Side-chain changes in a nanobody modelled against a Chitinophaga HPt domain-containing protein

The target was an HPt domain-containing protein from Chitinophaga, possibly a single domain of a longer chain. The site was largely helical, with a short adjoining loop. All structures and binding changes came from a computational model that assessed predicted interfaces, and none was measured.

Target sequence: MNQDPVFEFSEYFDNTFLLELYQNDIDYALDIFEITLSHYPTVLAELQVSVLENNWEEAILFAHRLKSGIRGLGFTQQANKLGHLHKLITIENAKDTPVINKLCHEIQFSLLSAIPIVRNEMNRMRLYLGMH

Starting nanobody sequence: QVQLVESGGGLVQPGGSLRLSCAASGSGVSILAAGWYRQAPGEQRESVASMTSKGRTKYADSVKGRFTISRDNAKNTVALQMNSLKPEDTAVYYCHAFIEADGYFGFYWGQGTQVTVSS

Predicted structure:
């Protein structure tokens, strides 16, 4: 089957950022996606528990870890929300707990919903690598 | 705090060699995957070499056969051996790594090291 030789990340991902980062080195991109997927659901669960328990020391730790970890997936909007969550807890001293809880829930829903999307993208990369 | 530090850059004549090294600082640090990028003045940053967590390597066509990426997991270092250097290889070289450390995982960039190939 004749397909375009250049891989394009699907619309869910920040394609411009990922193209700059990986520069069509799809074997490298797949490696990073695999590593990231093996970590981020666990860190997300830890963040959720920390916020629900008002454990702000742990929450800022897990928010920072999660933000750093998902950059390789091109989850730019989710990373920005994690940065915002981190600021609400640190700079604003967690004074608005309902806003923190709402933002954490939004992040959780987004990143949990993304798991099958990441798996599908990895399969797309494997298919691409098998044809090229 | 995790930090990537490049070394080994400098001035060399065409046909010469340099070895760049990138060290990850910190206790409990593991470099999982890494690469070398370069940027010449007025140009976009380009990938030069990369190594996956399983040890697979890839090279830009312009450096294939001349450059070799290697990794020392025990020392948490990544190196770029650059042989048969050409003036076109003149650039700032950046180390880039995906790192797992106690408390963190993610991408880190080094500050860059200048390589100048001049007759």
């Amino acid at each position: 089957m004749n397909q375009d030789p250049v891989f394009e990340f699907s619309e869910y991902f920040d394609n411009t950022f990922l193209l700059e980062l990986y520069q069509n080195d799809i074997d490298y991109a797949l490696d990073i996606f695999e590593i990231t997927l093996s970590h981020y659901p666990t860190v997300l669960a830890e963040l959720q528990v920390s916020v629900l328990e008002n454990n702000w020391e742990e929450a800022i730790l897990f928010a920072h870890r999660l933000k750093s970890g998902i950059r390789g997936l091109g989850f730019t909007q989710q990373a920005n929300k994690l940065g915002h969550l981190h600021k609400l807890i640190t700079i604003e001293n967690a004074k608005d707990t309902p806003v923190i809880n709402k933002l954490c829930h939004e992040i959780q829903f987004s990143l949990l919903s993304a798991i099958p999307i990441v798996r599908n993208e990895m399969n797309r990369m494997r298919l691409y690598l098998g044809m090229h | 705090q995790v930090q990537l530090v490049e070394s080994g850059g400098g001035l060399v004549q065409p046909g010469g060699s340099l070895r760049l090294s990138c060290a990850a600082s910190g206790s409990g640090v593991s470099i999982l995957a890494a690469g070398w990028y370069r940027q010449a003045p007025g140009e976009q940053r380009e990938s030069v070499a990369s190594m996956t967590s399983k040890g697979r390597t890839k090279y830009a066509d312009s450096v294939k056969g001349r450059f070799t990426i290697s990794r020392d997991n025990a020392k948490n270092t990544v190196a770029l051996q650059m042989n048969s250097l050409k003036p076109e290889d003149t650039a700032v070289y950046y180390c880039h790594a995906f790192i797992e450390a106690d408390g963190y995982f993610g991408f880190y960039w080094g500050q860059g090291t200048q390589v100048t190939v001049s007759s």

Residues were numbered sequentially along each chain, without an antibody numbering scheme. The target presented hydrophobic surface at Leu21, Tyr28, Ile32 and Ile35, acidic groups at Asp25, Asp27, Asp31 and Glu34, and a more polar, basic region around His39, His64, Arg65 and Ser68. Each design changed the nanobody and was compared with the reference, the best design up to that point, initially the starting sequence.

1. Gly103→Asp/Phe105→Gln, both in CDR3, was predicted to diminish binding. Asp103 added a salt bridge to target Arg65, and Gln105 hydrogen bonded to target His39. However, the phenylalanine's packing on target Gly69 disappeared, as did the bond from binder Glu100 to His39. The new polar contacts may not have repaid the loss of hydrophobic surface.

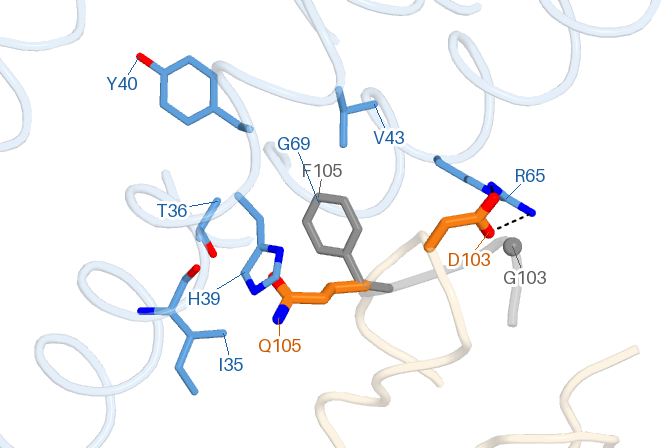
Gly103→Asp/Phe105→Gln near target His39, Arg65 and Gly69, with old side chains gray, new ones orange and target residues blue. The close-ups each come from a single predicted structure, whose polar contacts are dashed; the description keeps to bonds found in a majority of the models.

2. Ala34→Val/Gly35→Met, in CDR1, came out ahead in the prediction and became the reference. Position 34 only grazed target Tyr28 before and after. Gly35 had done little more, whereas Met35 packed against target Asp25 and Tyr28, plausibly filling empty space. This gain came despite the loss of CDR3 hydrogen bonds to target His39 and Arg65.

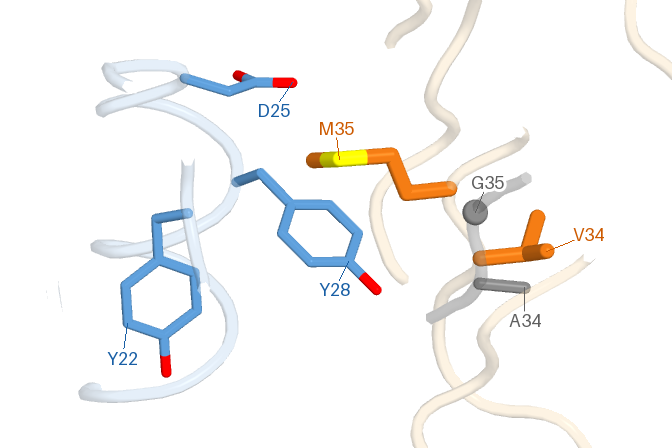
Ala34→Val/Gly35→Met beside target Tyr22, Asp25 and Tyr28.

3. Glu100→Thr/Phe105→Trp, in CDR3, left predicted binding about the same and was not retained. Neither residue at position 100 made a persistent target contact. Phe105 had rested on target Ile35 and His39, while the larger indole left Ile35 and spread across Thr36, His39, Tyr40, Val43, Arg65 and Gly69. Broader contact brought no evident advantage.

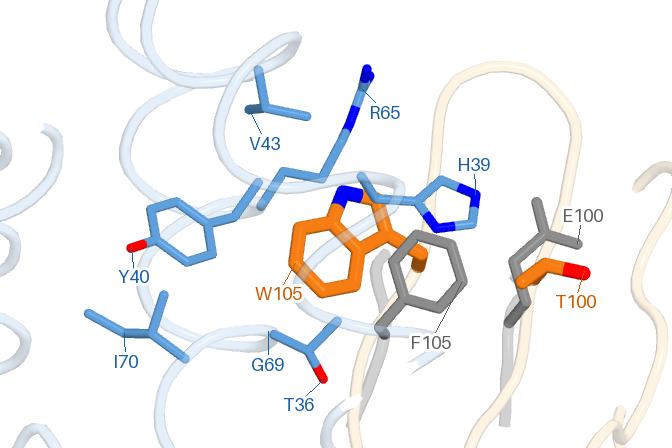
Glu100→Thr/Phe105→Trp near target Thr36, His39, Tyr40, Val43 and Arg65.

4. Thr52→Tyr/Phe107→Met was expected to be a much weaker binder. In CDR2, Tyr52 kept the threonine's packing on target Asp27, Tyr28 and Asp31 and added a hydrogen bond to Asp25. In CDR3, Met107 touched target Leu21 and Tyr22 as well as the phenylalanine's partners, Ile32 and Gly72. Yet framework Tyr37 and Ser47 lost their hydrogen bonds to the target's Leu21 backbone and Gln23, respectively, suggesting that the nanobody had shifted.

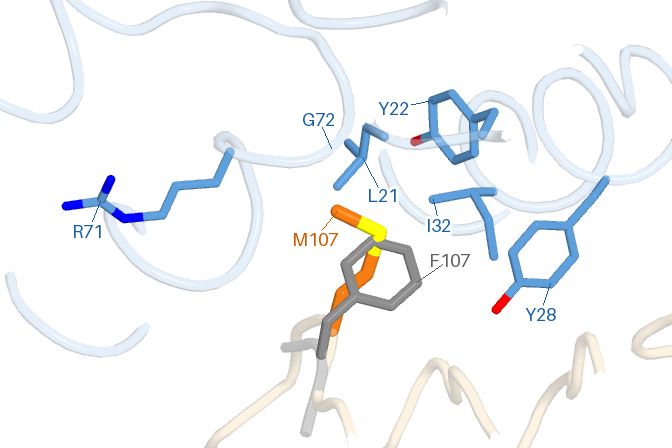
Phe107→Met among target Leu21, Tyr22, Ile32 and Gly72.

5. Phe98→Asn/Tyr104→Ala, in CDR3, came out roughly level in the prediction, and the reference stood. Asn98 still lay against target Ile32 and Ile35. Ala104 gave up the tyrosine's packing on target Leu61 and scarcely reached Arg65, while binder Phe105 gained contact with target Thr36 and Gly69. Neither removed ring appeared indispensable.

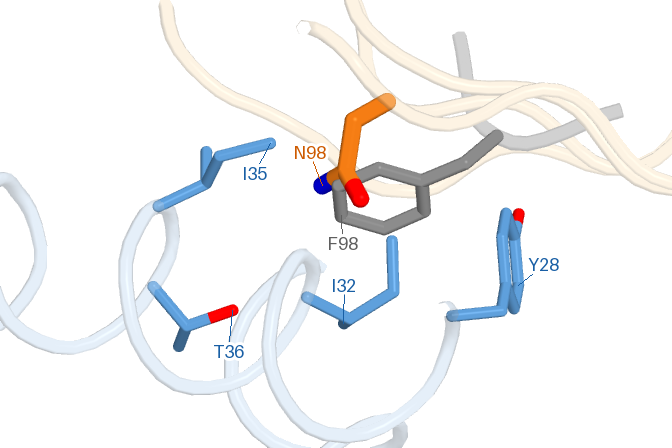
Phe98→Asn beside target Ile32 and Ile35.

6. Thr52→Leu/Phe107→Met was a poorer predicted binder. Leu52 covered the same target residues as threonine, and Met107 behaved as in design 4. The same framework hydrogen bonds were lost, along with the salt bridge from binder Lys54 to target Glu34. The shared methionine may have disturbed the framework contacts in both designs, while the milder penalty here suggested that position 52 accommodated leucine more readily than tyrosine.

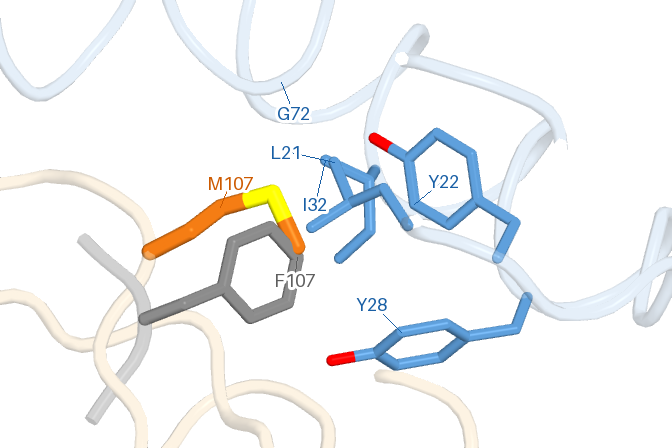
Phe107→Met near target Leu21, Tyr22, Tyr28 and Ile32.

7. Lys58→Asn/Tyr104→Glu was predicted to boost binding and became the reference. In CDR2, Lys58 had only brushed the target loop, whereas Asn58 packed on and hydrogen bonded to target Asp25. In CDR3, Glu104 traded the tyrosine's contact with target Leu61 for hydrogen bonds to His64 and Ser68, remaining against Arg65. A carboxylate plausibly suited this basic, donor-rich patch, although either change could have supplied the gain.

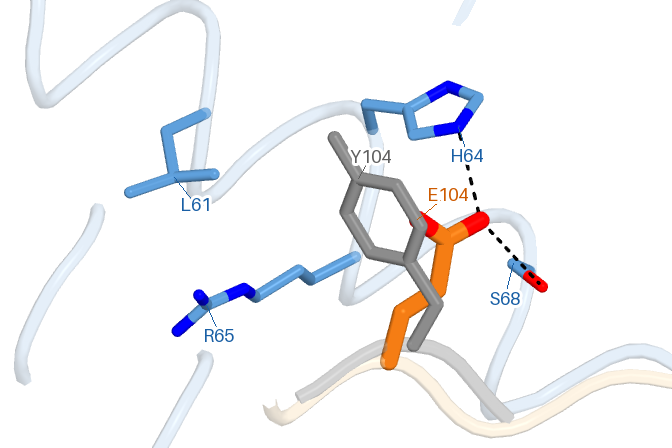
Tyr104→Glu near target Leu61, His64, Arg65 and Ser68.

8. Ala33→Phe/Val34→Tyr, in CDR1, was computed to be highly unfavorable. Ala33 had packed on target Tyr28, with Val34 at the edge of that contact. The variant could not be placed reliably on the target, so its contacts were unknown. Adjacent aromatic rings may have crowded Tyr28 or distorted the binder loop.

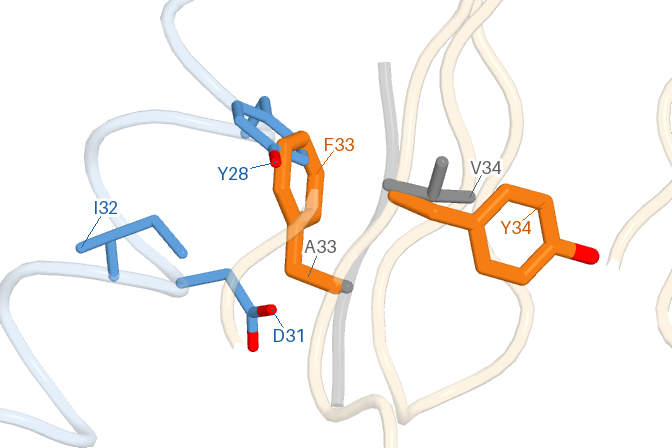
Ala33→Phe/Val34→Tyr laid onto the earlier design's pose, beside target Tyr28, Asp31 and Ile32.

9. Phe98→Tyr/Glu104→Asn, in CDR3, made no clear difference to predicted binding and was not adopted. Tyr98 preserved packing on target Ile32 and Ile35 and added hydrogen bonds to Thr36, His39 and the Gly69 backbone. Asn104 stayed against target Arg65 but lost the bonds to His64 and Ser68. Gain and loss may have cancelled.

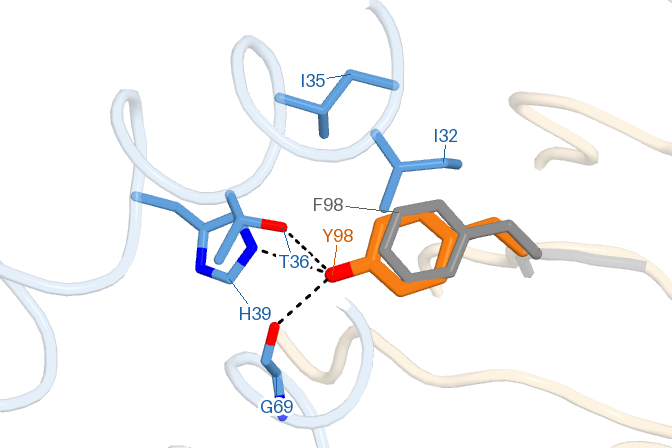
Phe98→Tyr among target Ile32, Ile35, Thr36, His39 and Gly69.

10. Gly28→Ser/Phe105→Leu was a better predicted binder and became the reference. Binder position 28, in CDR1, had no lasting target contact in either form. Leu105 kept the packing on target Ile35 and His39 and the backbone hydrogen bond to Ser68, but lost that to Gly69. Binder Gly103 gained a backbone bond to His39, and packing by Met35 replaced framework hydrogen bonds at target Gln23. Leucine may have let CDR3 settle better, though an indirect effect of the serine remained possible.

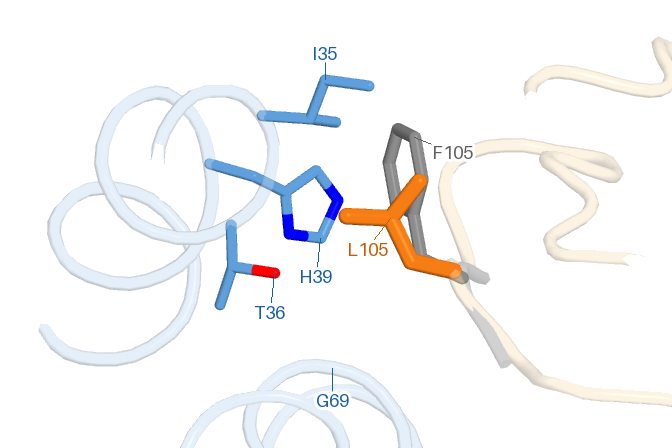
Phe105→Leu near target Ile35, Thr36, His39 and Gly69.

11. Leu105→Phe/Phe107→Lys, in CDR3, came out far behind in the prediction. The restored Phe105 touched target His39 and Gly69 but lacked the leucine's contacts with Ile35 and Ser68. Phe107 had packed on target Leu21, Arg71 and Gly72, whereas Lys107 merely skimmed Phe17 and Leu21. A positive charge was probably ill suited to this partly hydrophobic surface beside an arginine.

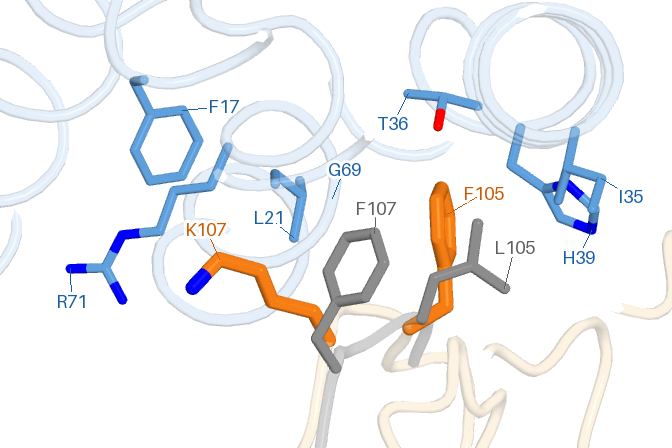
Leu105→Phe/Phe107→Lys near target Phe17, Leu21, His39, Gly69 and Arg71.

12. Met35→Tyr/Phe98→Leu was predicted to diminish binding sharply. Tyr35 still packed on target Asp25 and Tyr28 and added a hydrogen bond to Asp25, but lost Gln23. Leu98 retained target Ile32 and Ile35. These modest differences did not explain so large a decline. Since position 98 had tolerated asparagine and tyrosine, the rigid ring at 35 was the likelier cause.

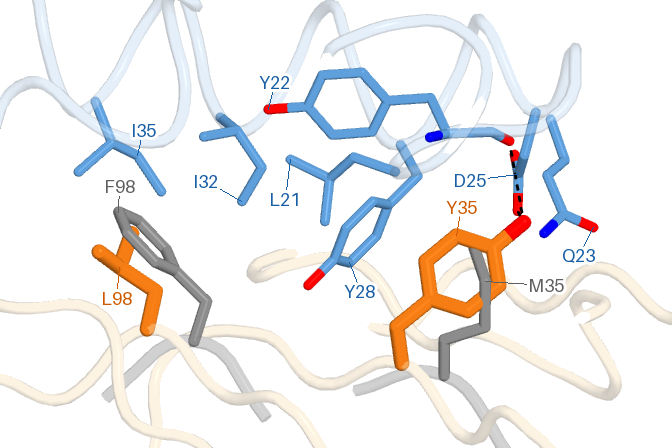
Met35→Tyr/Phe98→Leu near target Gln23, Asp25, Tyr28, Ile32 and Ile35.

13. Gly103→Val/Leu105→Ile, in CDR3, was expected to be a weaker binder. The backbone hydrogen bond from position 103 moved from target His39 to Arg65. Ile105 made only glancing contact with target Ile35, His39 and Ser68, which leucine had engaged, and binder Asp102 and Glu104 lost contacts with Arg65. Both new residues branch close to the backbone, which may have constrained the loop.

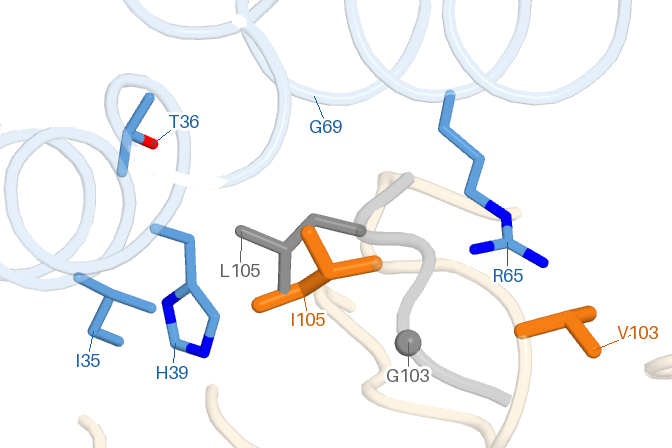
Gly103→Val/Leu105→Ile near target Ile35, His39, Arg65 and Gly69.

14. Ser50→Ala/Gly106→Ala was computed to be essentially neutral, leaving the reference in place. In CDR2, Ala50 kept the packing on target Tyr28 but could not hydrogen bond to Asp25. CDR3 position 106 remained at the fringe of target Ser68. The serine's hydroxyl therefore seemed dispensable.

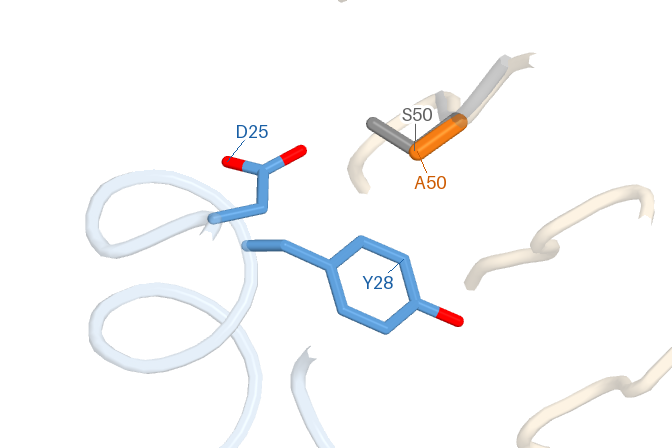
Ser50→Ala beside target Asp25 and Tyr28.

15. Leu32→Ser/Leu105→Glu was a much poorer predicted binder. Both leucines had packed on target Ile35, from CDR1 and CDR3 respectively. Ser32 hardly reached it, and Glu105 left it, keeping target His39 and forming a salt bridge with Arg65. As in design 1, an ion pair with Arg65 apparently failed to offset lost hydrophobic packing.

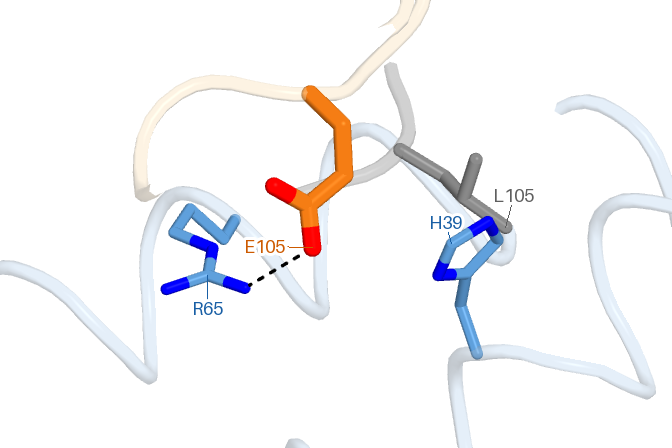
Leu105→Glu near target His39 and Arg65, with the old binder laid onto the new pose.

16. Met35→Gly/Glu104→Tyr, which restored the starting residues at these positions, was computed to be strongly unfavorable. Gly35 made a backbone hydrogen bond to target Tyr28 but lost the methionine's packing on Gln23, Asp25 and Tyr28. Tyr104 touched target Arg65 without bonding to His64 or Ser68. The result supported the value of Met35 and Glu104 as a pair without separating their contributions.

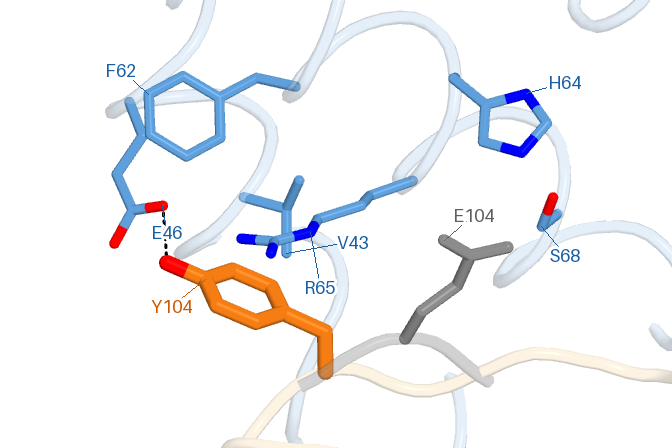
Glu104→Tyr near target His64, Arg65 and Ser68.

Design 10 was the best overall, carrying Gly28→Ser/Ala34→Val/Gly35→Met/Lys58→Asn/Tyr104→Glu/Phe105→Leu. Its interface was modelled with confidence, and it was expected to be a far stronger binder than the starting nanobody.

Final nanobody sequence: QVQLVESGGGLVQPGGSLRLSCAASGSSVSILAVMWYRQAPGEQRESVASMTSKGRTNYADSVKGRFTISRDNAKNTVALQMNSLKPEDTAVYYCHAFIEADGELGFYWGQGTQVTVSS

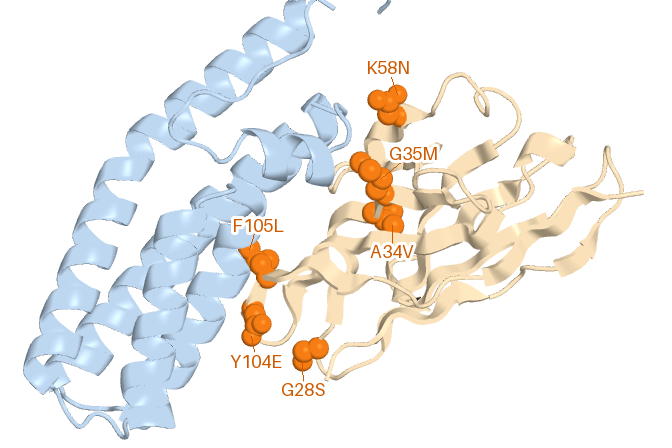
The whole final complex, with the target pale blue, the binder pale orange and side chains that differ from the start as orange spheres.

Because changes came in pairs, the preferences at single positions remained inferences. Around target Tyr28, the predictions favored flexible, hydrophobic Met35 with compact neighbors at binder positions 33, 34 and 52. On target Ile35 they favored Leu32 and Leu105, and near target Leu21 and Gly72, aromatic Phe107. Binder positions 50 and 98 were more permissive.

The favored polar contacts placed binder Glu104 at target His64 and Ser68, and Asn58 beside target Asp25. Binder Ser53, Lys54 and Arg56 paired with target Asp31, Glu34 and Asp27, respectively, though they were never varied. The predictions argued against bulky rings at binder positions 33 to 35 and 52, replacing Gly103 or Phe107, and polar residues or isoleucine at 105. Above all, they favored keeping close hydrophobic packing over exchanging it for an extra hydrogen bond or salt bridge.